# Side-chain replacements in a nanobody designed against a bacterial CoA-binding domain

Target, a bacterial CoA-binding domain-containing protein (possibly one domain of it): MNSSKRVLIVGASDKPDRYAHKALVALRHHGHGVVLVHPRLKEIDGLPVHADISDVTEPVDTVTMYVSPAISSGLAEKFIALKPQRVIFNPGSENPELESQLAAAGIHPEEACTLVLLATGQF

Starting nanobody: EVQLVESGGGLVQPGGSLTLSCAASGFTSSNYVLAWYRQAPGKKRELVAFIFRNGRAGYMDSVKGRFTISRDNAKNSVYLQMNSLRAEDTAVYYCAAIDLLGTVDSWGQGTLVTVSS

A model of the two together, with the target as the first chain:
């Protein structure tokens, strides 16, 4: 069963060798919509980029996390206001305190790999 | 380079059970995802189940509830418990190591499972 989701990429990148850029490409290939956030880039692959999560007005089903815990530790209120169904913490982005805060707010934290979930049909 | 050795295949009656095992060696990274694929005669090789190092597992719909994947990280082994076997489960089953890009890095040689009515 293929269902399209709208996915926010936190830590978006225009560099093809970065996992976040590979995830952008793979998400679109699998028919998902993407929403991009980066503090400095205005555009990636012809897609608009939001400067901050609080600028995102689109409904978001899934957040995929590609930033370090040092960066993500300040983002709990923004994710809670966004109200995604889940947040995927890719390898290296794991943040137990943030995961606990999200779970308490009814947002499912998931330690996984977005690229593997896509490749295996389990996204 | 990851090396994978499967065992446990054989002939089983419909409704029966079988456990497949796979020993993996040569890992240089702990982030590999272990999986079982199968290939029936005349069909493409297809994913059956996968398991992350933390135990999170995924299954194709047709085996969900009948098959269970598990792993022993200390032994670098992955297992597939197959219950309520059906004729359509007949295939060569392959153990696989999947990298963080979602690409299969290594395949085993395969073990044949035959479900004969």
């Amino acid at each position: 069963m293929n269902s399209s989701k709208r996915v926010l990429i936190v830590g978006a990148s225009d560099k093809p060798d970065r996992y976040a850029h590979k995830a952008l490409v793979a998400l679109r290939h699998h028919g998902h919509g993407v929403v991009l956030v980066h503090p400095r880039l205005k555009e990636i692959d012809g897609l608009p980029v939001h400067a901050d999560i609080s600028d995102v007005t689109e409904p978001v089903d899934t957040v995929t996390m590609y930033v370090s815990p040092a960066i993500s530790s300040g983002l709990a209120e923004k994710f809670i206001a966004l109200k995604p169904q889940r947040v995927i913490f890719n390898p290296g982005s794991e943040n137990p305190e943030l995961e606990s805060q999200l779970a308490a707010a009814g947002i499912h934290p998931e330690e996984a790999c977005t690229l593997v979930l896509l490749a295996t049909g389990q996204f | 380079e990851v090396q994978l050795v499967e065992s446990g295949g054989g002939l089983v009656q419909p409704g029966g059970s079988l456990t497949l095992s796979c020993a993996a060696s040569g890992f240089t990274s702990s982030n590999y995802v272990l999986a079982w694929y199968r290939q029936a005669p005349g069909k493409k090789r297809e994913l059956v189940a996968f398991i992350f190092r933390n135990g999170r597992a995924g299954y194709m719909d047709s085996v969900k509830g009948r098959f269970t994947i598990s792993r022993d990280n200390a032994k670098n082994s992955v297992y597939l418990q197959m219950n309520s076997l059906r004729a359509e489960d007949t295939a060569v089953y392959y153990c696989a190591a999947i990298d963080l890009l979602g690409t299969v890095d290594s395949w085993g040689q395969g073990t044949l499972v035959t479900v004969s009515s």

The site on the target comprises helical residues Y19, K22, L115, V116, L117, A119 and T120, strand residues E110 and E111, and loop residues P91, A112, C113 and Q122. Numbering is sequential along each chain and follows no antibody scheme.

In the starting nanobody, V33 of CDR1 rests against target V116, and framework L47 against target T120. In CDR2, F50 covers target T120 and Q122, while F52 covers target A112, V116 and L117. The same loop supplies the polar links: a hydrogen bond from N54 to the backbone of target E111, a salt bridge from R56 to target E110, and a backbone hydrogen bond from Y59 to target Q122. In CDR3, L100 meets target Y19 and C113, and L101 meets target Y19 and K22.

Each mutant is compared with the baseline, the best design up to that point, and all replacements are in the nanobody. The structures and outcomes are all computed, and none has been checked by experiment.

## 1. R53Y/L101S

R53Y/L101S is a poorer predicted binder than the starting design. Binder R53 has no stable contact to lose, whereas L101 lies against target Y19 and K22. Serine offers less nonpolar surface there, but the mutant cannot be placed reliably on the target, and neither replacement can be singled out.

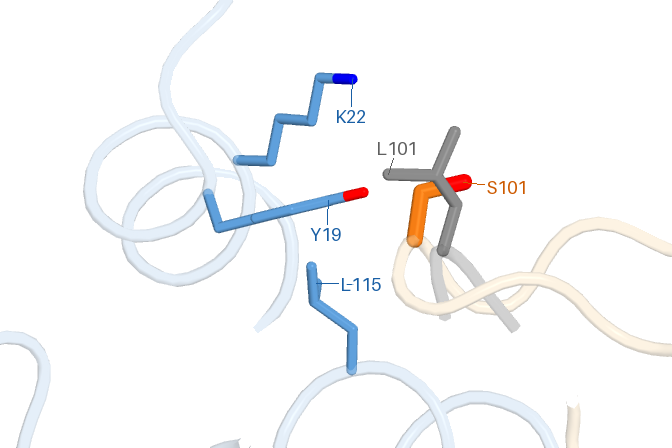
L101S beside target Y19, K22 and L115, with the old side chain gray, the new one orange and target residues blue. Dashes in these pictures mark polar contacts in a single prediction; the description keeps to bonds found in a majority of the models.

## 2. D99M/L101Y

With D99M/L101Y, computed binding goes down. Methionine replaces an aspartate that only grazes target V116, and tyrosine replaces the leucine against target Y19 and K22. The added bulk may fit poorly in CDR3, although the new contacts are too uncertain to tell.

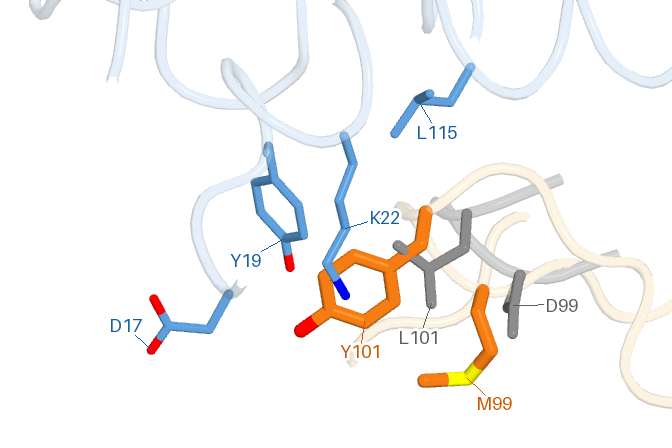
L101Y and D99M with target D17, Y19, K22 and L115.

## 3. G58A/G102L

G58A/G102L comes out behind in the prediction. Binder G58 lightly touches target Q122, and G102 skims target L115, V116 and A119. No dependable binding mode emerges for the mutant. Glycine permits close approach and unusual backbone angles, and either could matter here.

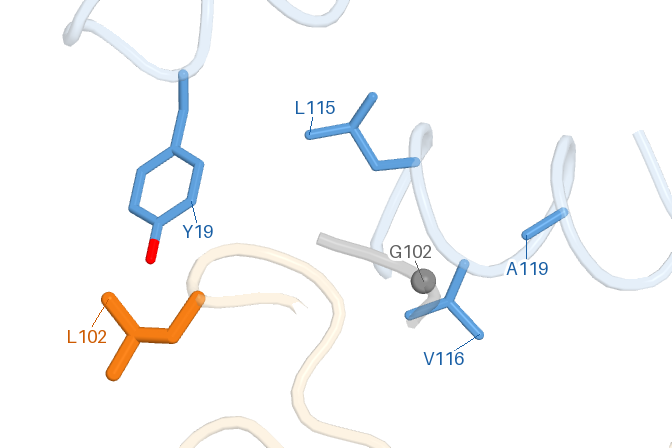
G102L laid onto the baseline pose, with target Y19, L115, V116 and A119.

## 4. R56A/G58A

R56A/G58A is predicted to bind worse. Alanine cannot reproduce the salt bridge between binder R56 and target E110, and it offers little packing. That loss is a plausible cause, but the mutant's position is unresolved, and G58A, beside target Q122, is shared with the previous poorer mutant.

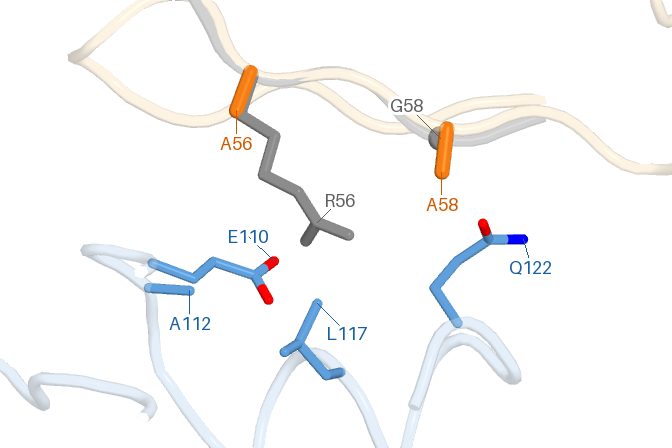
R56A and G58A laid onto the baseline pose, with target E110, A112, L117 and Q122.

## 5. V33I/D99N

V33I/D99N leaves computed binding essentially unchanged, so the starting design remains the baseline. Isoleucine sits against target V116 as valine does, and asparagine keeps aspartate's marginal contact with it. In this combination, an extra carbon and the loss of a charge appear to be tolerated.

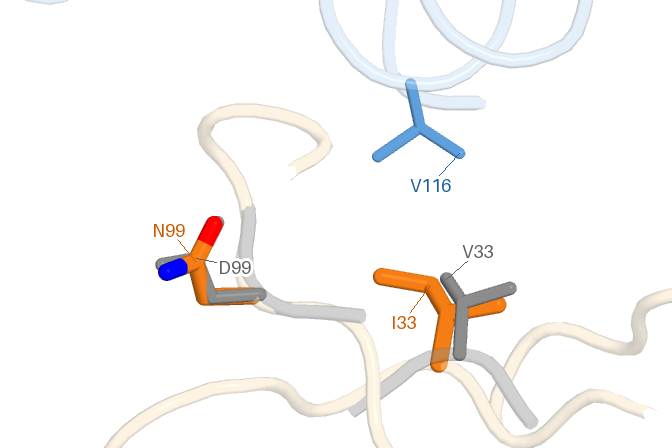
V33I and D99N beside target V116.

## 6. R56Y/L101S

With R56Y/L101S the modelled interface improves, and both replacements enter the baseline. Binder Y56 exchanges the salt bridge for a hydrogen bond to target E110 and lies against both E110 and A112. Binder S101 gives up leucine's packing and only brushes target Y19 and L115. The backbone hydrogen bond from binder Y59 to target Q122 is also lost.

Tyrosine may suit this spot because it offers a hydroxyl to the carboxylate and a ring to the nearby nonpolar surface. It is the likelier source of the gain, since L101S also occurs in the poorer first mutant, but neither replacement is tested alone.

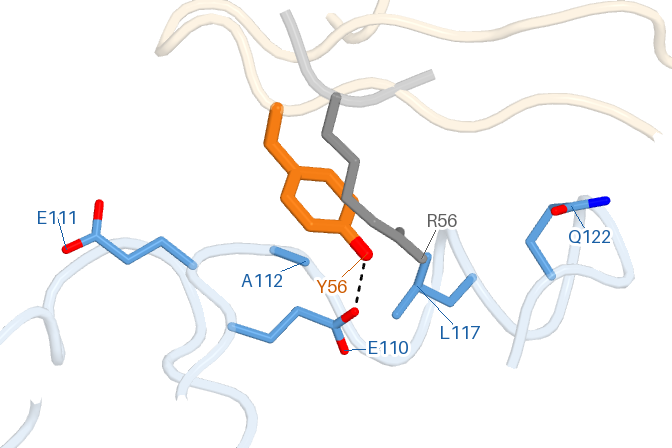
R56Y with target E110, E111, A112, L117 and Q122.

## 7. Y59Q/G102Y

Y59Q/G102Y is a much poorer predicted binder than the new baseline. Both original residues make only slight contact, binder Y59 with target Q122 and binder G102 with target L115, V116 and A119. The mutant has no well-defined placement. As in mutant 3, a large side chain at position 102 may crowd the target helix.

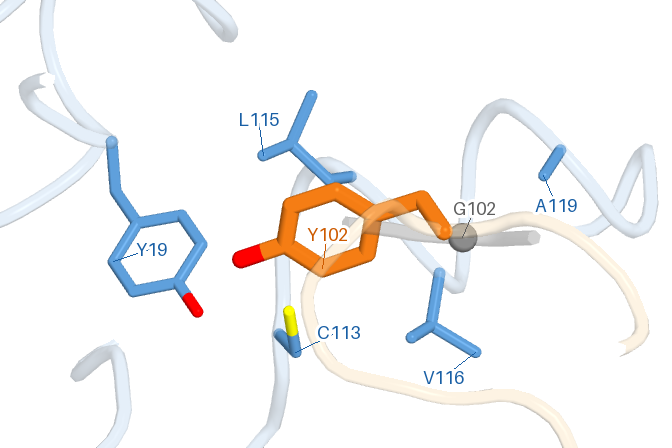
G102Y laid onto the baseline pose, with target Y19, C113, L115, V116 and A119.

## 8. F52L/S101L

Computed binding goes down sharply with F52L/S101L. The ring of binder F52 spans target A112, C113 and V116, a surface that leucine may cover less well, though the mutant's contacts cannot be established. Because leucine at binder position 101 is accommodated in the starting design, suspicion falls mainly on F52L.

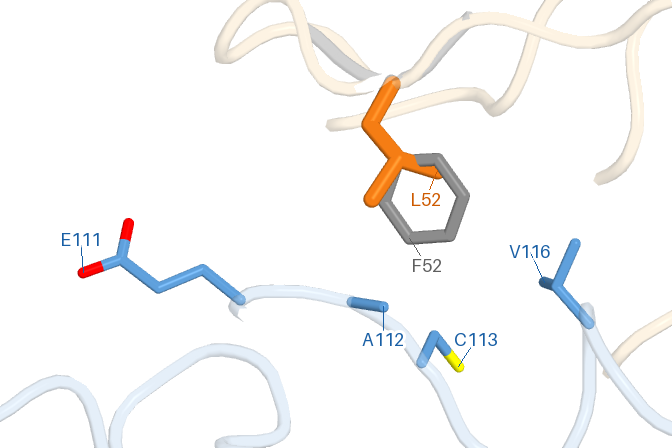
F52L laid onto the baseline pose, with target E111, A112, C113 and V116.

## 9. N54R/D99W

N54R/D99W comes out behind in the prediction. Binder N54 has only a faint contact with target E111 in this baseline, whereas arginine forms a salt bridge with it and lies along both E111 and E94. Tryptophan, like the aspartate it replaces, hardly reaches target V116. The contacts do not explain the decline, and they show that a new salt bridge need not bring a better prediction.

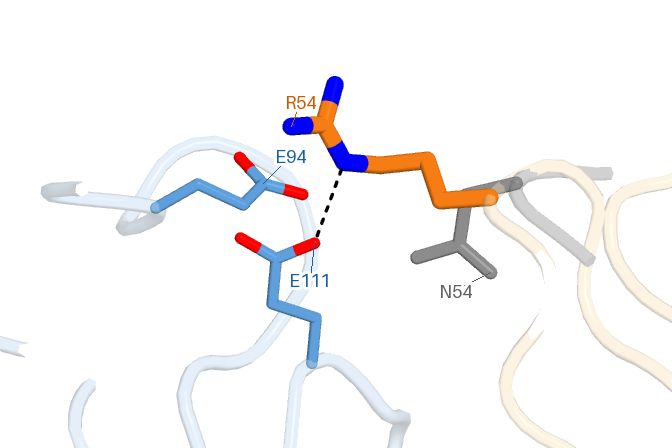
N54R with target E94 and E111.

## 10. Y59E/S101A

The modelled interface deteriorates with Y59E/S101A. Alanine keeps serine's light touch on target Y19 and L115, while glutamate loses tyrosine's slight contact with target Q122. These small differences leave the cause unclear.

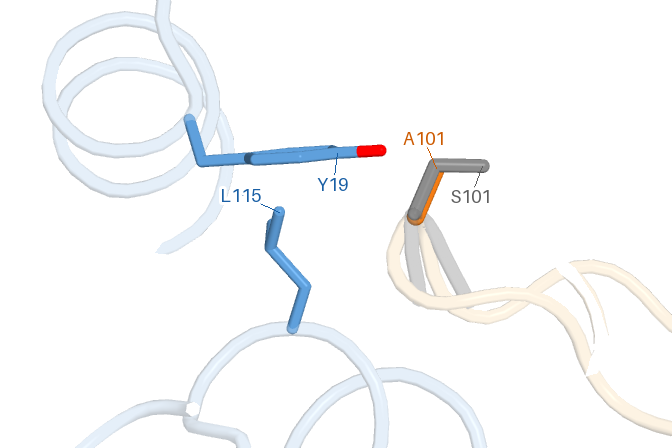
S101A beside target Y19 and L115.

## 11. V33T/L100F

V33T/L100F is predicted to bind far better, and both replacements are carried into the baseline. Threonine, similar in shape to valine, retains the contact with target V116. Binder L100 touches target Y19, P91 and C113 in the preceding baseline, and F100 keeps Y19 and P91.

No new partner at either position accounts for so large a gain. Aromatic rings often stack well against tyrosine and proline, so phenylalanine may fit better, but its contribution cannot be separated from that of threonine.

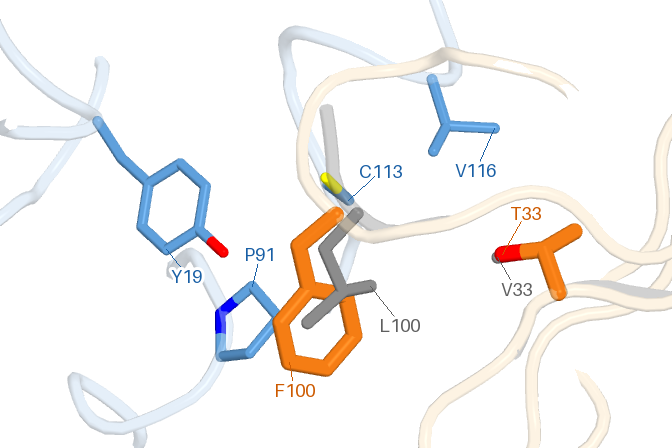
L100F and V33T with target Y19, P91, C113 and V116.

## 12. F100S/S101D

F100S/S101D falls far behind in the prediction. Serine removes the ring that lies against target Y19 and P91, and aspartate puts a charge where binder S101 skims target Y19, K22 and L115. The mutant yields no trustworthy complex, so there is no evidence of a salt bridge to that lysine. Lost nonpolar packing is a reasonable explanation.

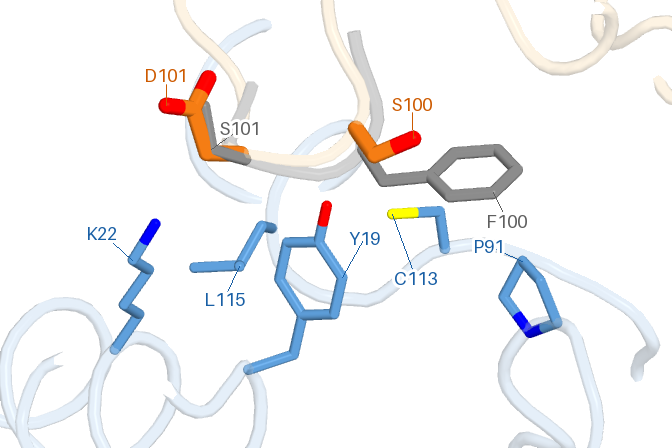
F100S and S101D with target Y19, K22, P91, C113 and L115.

## 13. F52N/Y56I

With F52N/Y56I the modelled interface deteriorates severely. In the baseline, binder F52 covers target A112, C113, V116 and L117, and binder Y56 donates a hydrogen bond to target E110. Asparagine is small and polar for the first role, and the isoleucine side chain cannot perform the second. Either could explain why the mutant finds no clear seat on the target.

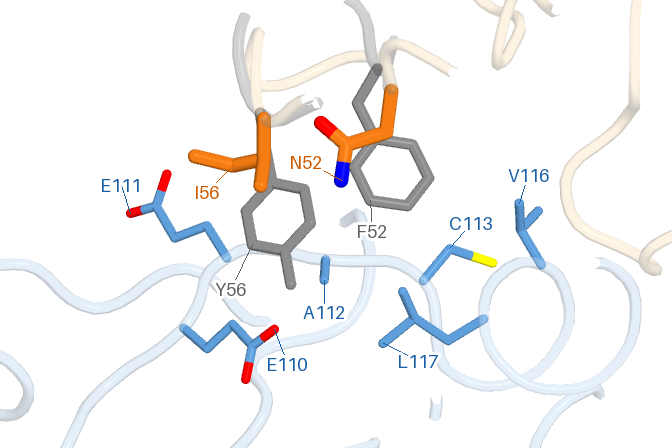
F52N and Y56I laid onto the baseline pose, with target E110, E111, A112, C113, V116 and L117.

## 14. F50I/G102Y

F50I/G102Y is predicted to bind much worse. Binder F50 rests on target L117, T120 and Q122, which isoleucine may not span, and tyrosine again adds bulk beside target L115, V116 and A119. The resulting geometry is uncertain. Every mutant that enlarges binder G102 fares worse, though always alongside another replacement.

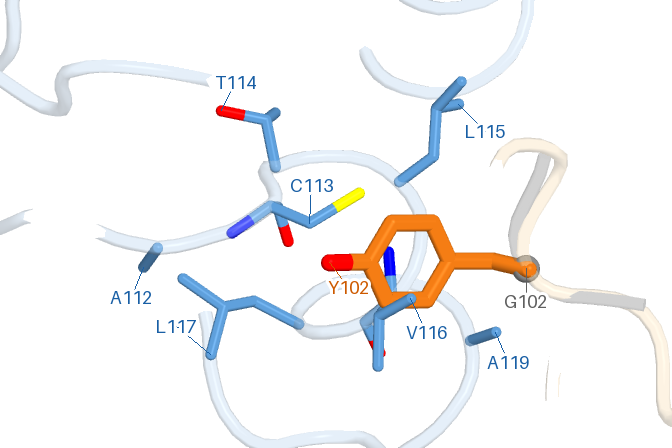
G102Y laid onto the baseline pose, with target residues A112 through L117 and A119.

## 15. G58Q/D99S

For G58Q/D99S, computed binding drops steeply. Glutamine stays in marginal contact with target Q122, as does serine with target V116, so the contacts offer no explanation. A backbone preference for glycine at binder position 58 would fit this result and both mutants containing G58A.

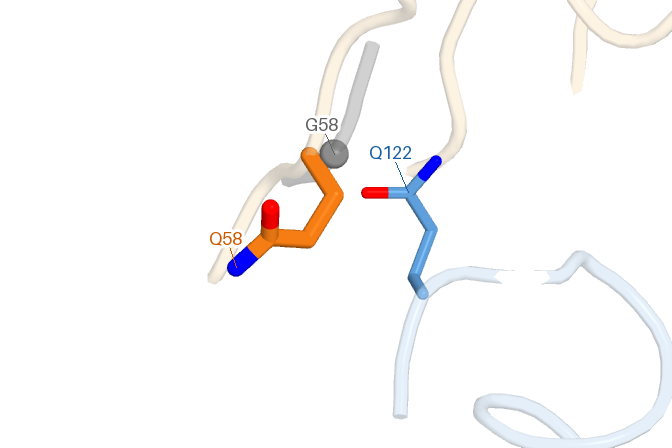
G58Q beside target Q122.

## 16. N54D/F100V

N54D/F100V is a far poorer predicted binder. In this baseline, binder N54 forms a hydrogen bond to the backbone of target E111. Aspartate lacks the amide donor and brings negative charge toward a glutamate, while valine has less reach than phenylalanine toward target Y19 and P91. Both could contribute, but the mutant's orientation is undetermined.

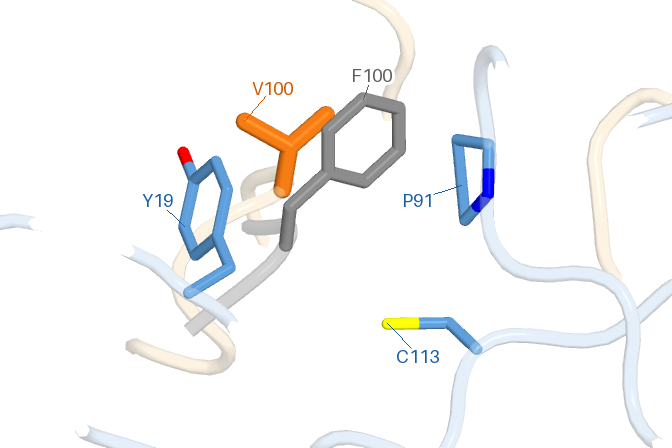
F100V laid onto the baseline pose, with target Y19, P91 and C113.

## 17. T33V/F100V

T33V/F100V comes out far behind in the prediction. Restoring valine opposite target V116 makes this design identical to mutant 6 except for valine in place of leucine at position 100. Mutant 6 has a defined interface and this one does not, which suggests that a short, branched side chain cannot adequately engage target Y19 and P91.

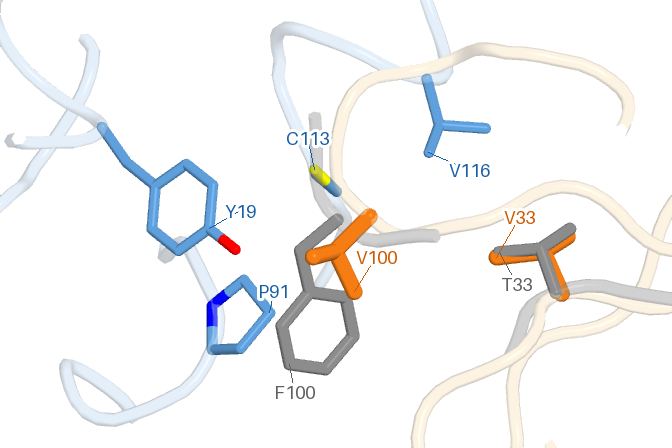
F100V and T33V with target Y19, P91, C113 and V116.

## 18. T33Y/F100H

T33Y/F100H is predicted to bind far worse. Tyrosine may be too large for the space threonine occupies against target V116. Histidine keeps a ring opposite target Y19 and P91, but a smaller, more polar one. Without a reliable model of the complex, the two effects cannot be distinguished.

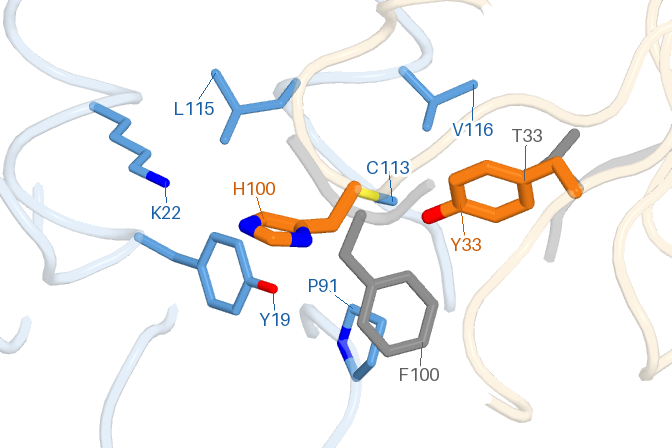
F100H and T33Y laid onto the baseline pose, with target Y19, K22, P91, C113, L115 and V116.

## The resulting design and the target's preferences

The best design overall is mutant 11, which carries V33T/R56Y/L100F/S101 relative to the start, the serine arising from L101S. It is a far better predicted binder than the starting nanobody, and its interface is modelled with confidence.

Final sequence: EVQLVESGGGLVQPGGSLTLSCAASGFTSSNYTLAWYRQAPGKKRELVAFIFRNGYAGYMDSVKGRFTISRDNAKNSVYLQMNSLRAEDTAVYYCAAIDFSGTVDSWGQGTLVTVSS

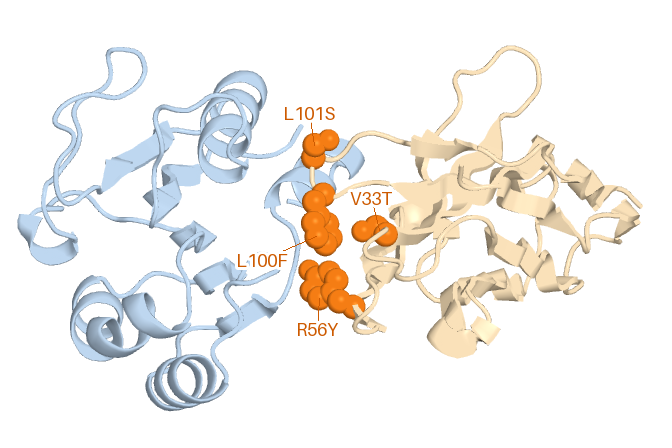
The whole final complex, with the target pale blue, the binder pale orange and side chains that differ from the start as orange spheres.

The predictions favor a largely aromatic binding face. Binder F50 and F52 together cover target A112, C113, V116, L117, T120 and Q122, binder F100 meets target Y19 and P91, and binder Y56 provides both packing and a hydrogen bond to target E110. Around them, a compact residue such as threonine at position 33 fits against target V116, and binder L47 against target T120. The neutral amide of binder N54 bonds to the backbone of target E111, and the backbone hydrogen bond from binder Y59 to target Q122 is present again. Serine suffices at binder position 101.

Because the replacements come in pairs, individual preferences remain inferences. With that limit, the predictions favor keeping the rings at binder positions 50, 52, 56 and 100 and the glycines at 58 and 102, and avoiding short or polar side chains at 100, a charge at 54 or 59, and a bulky ring at 33.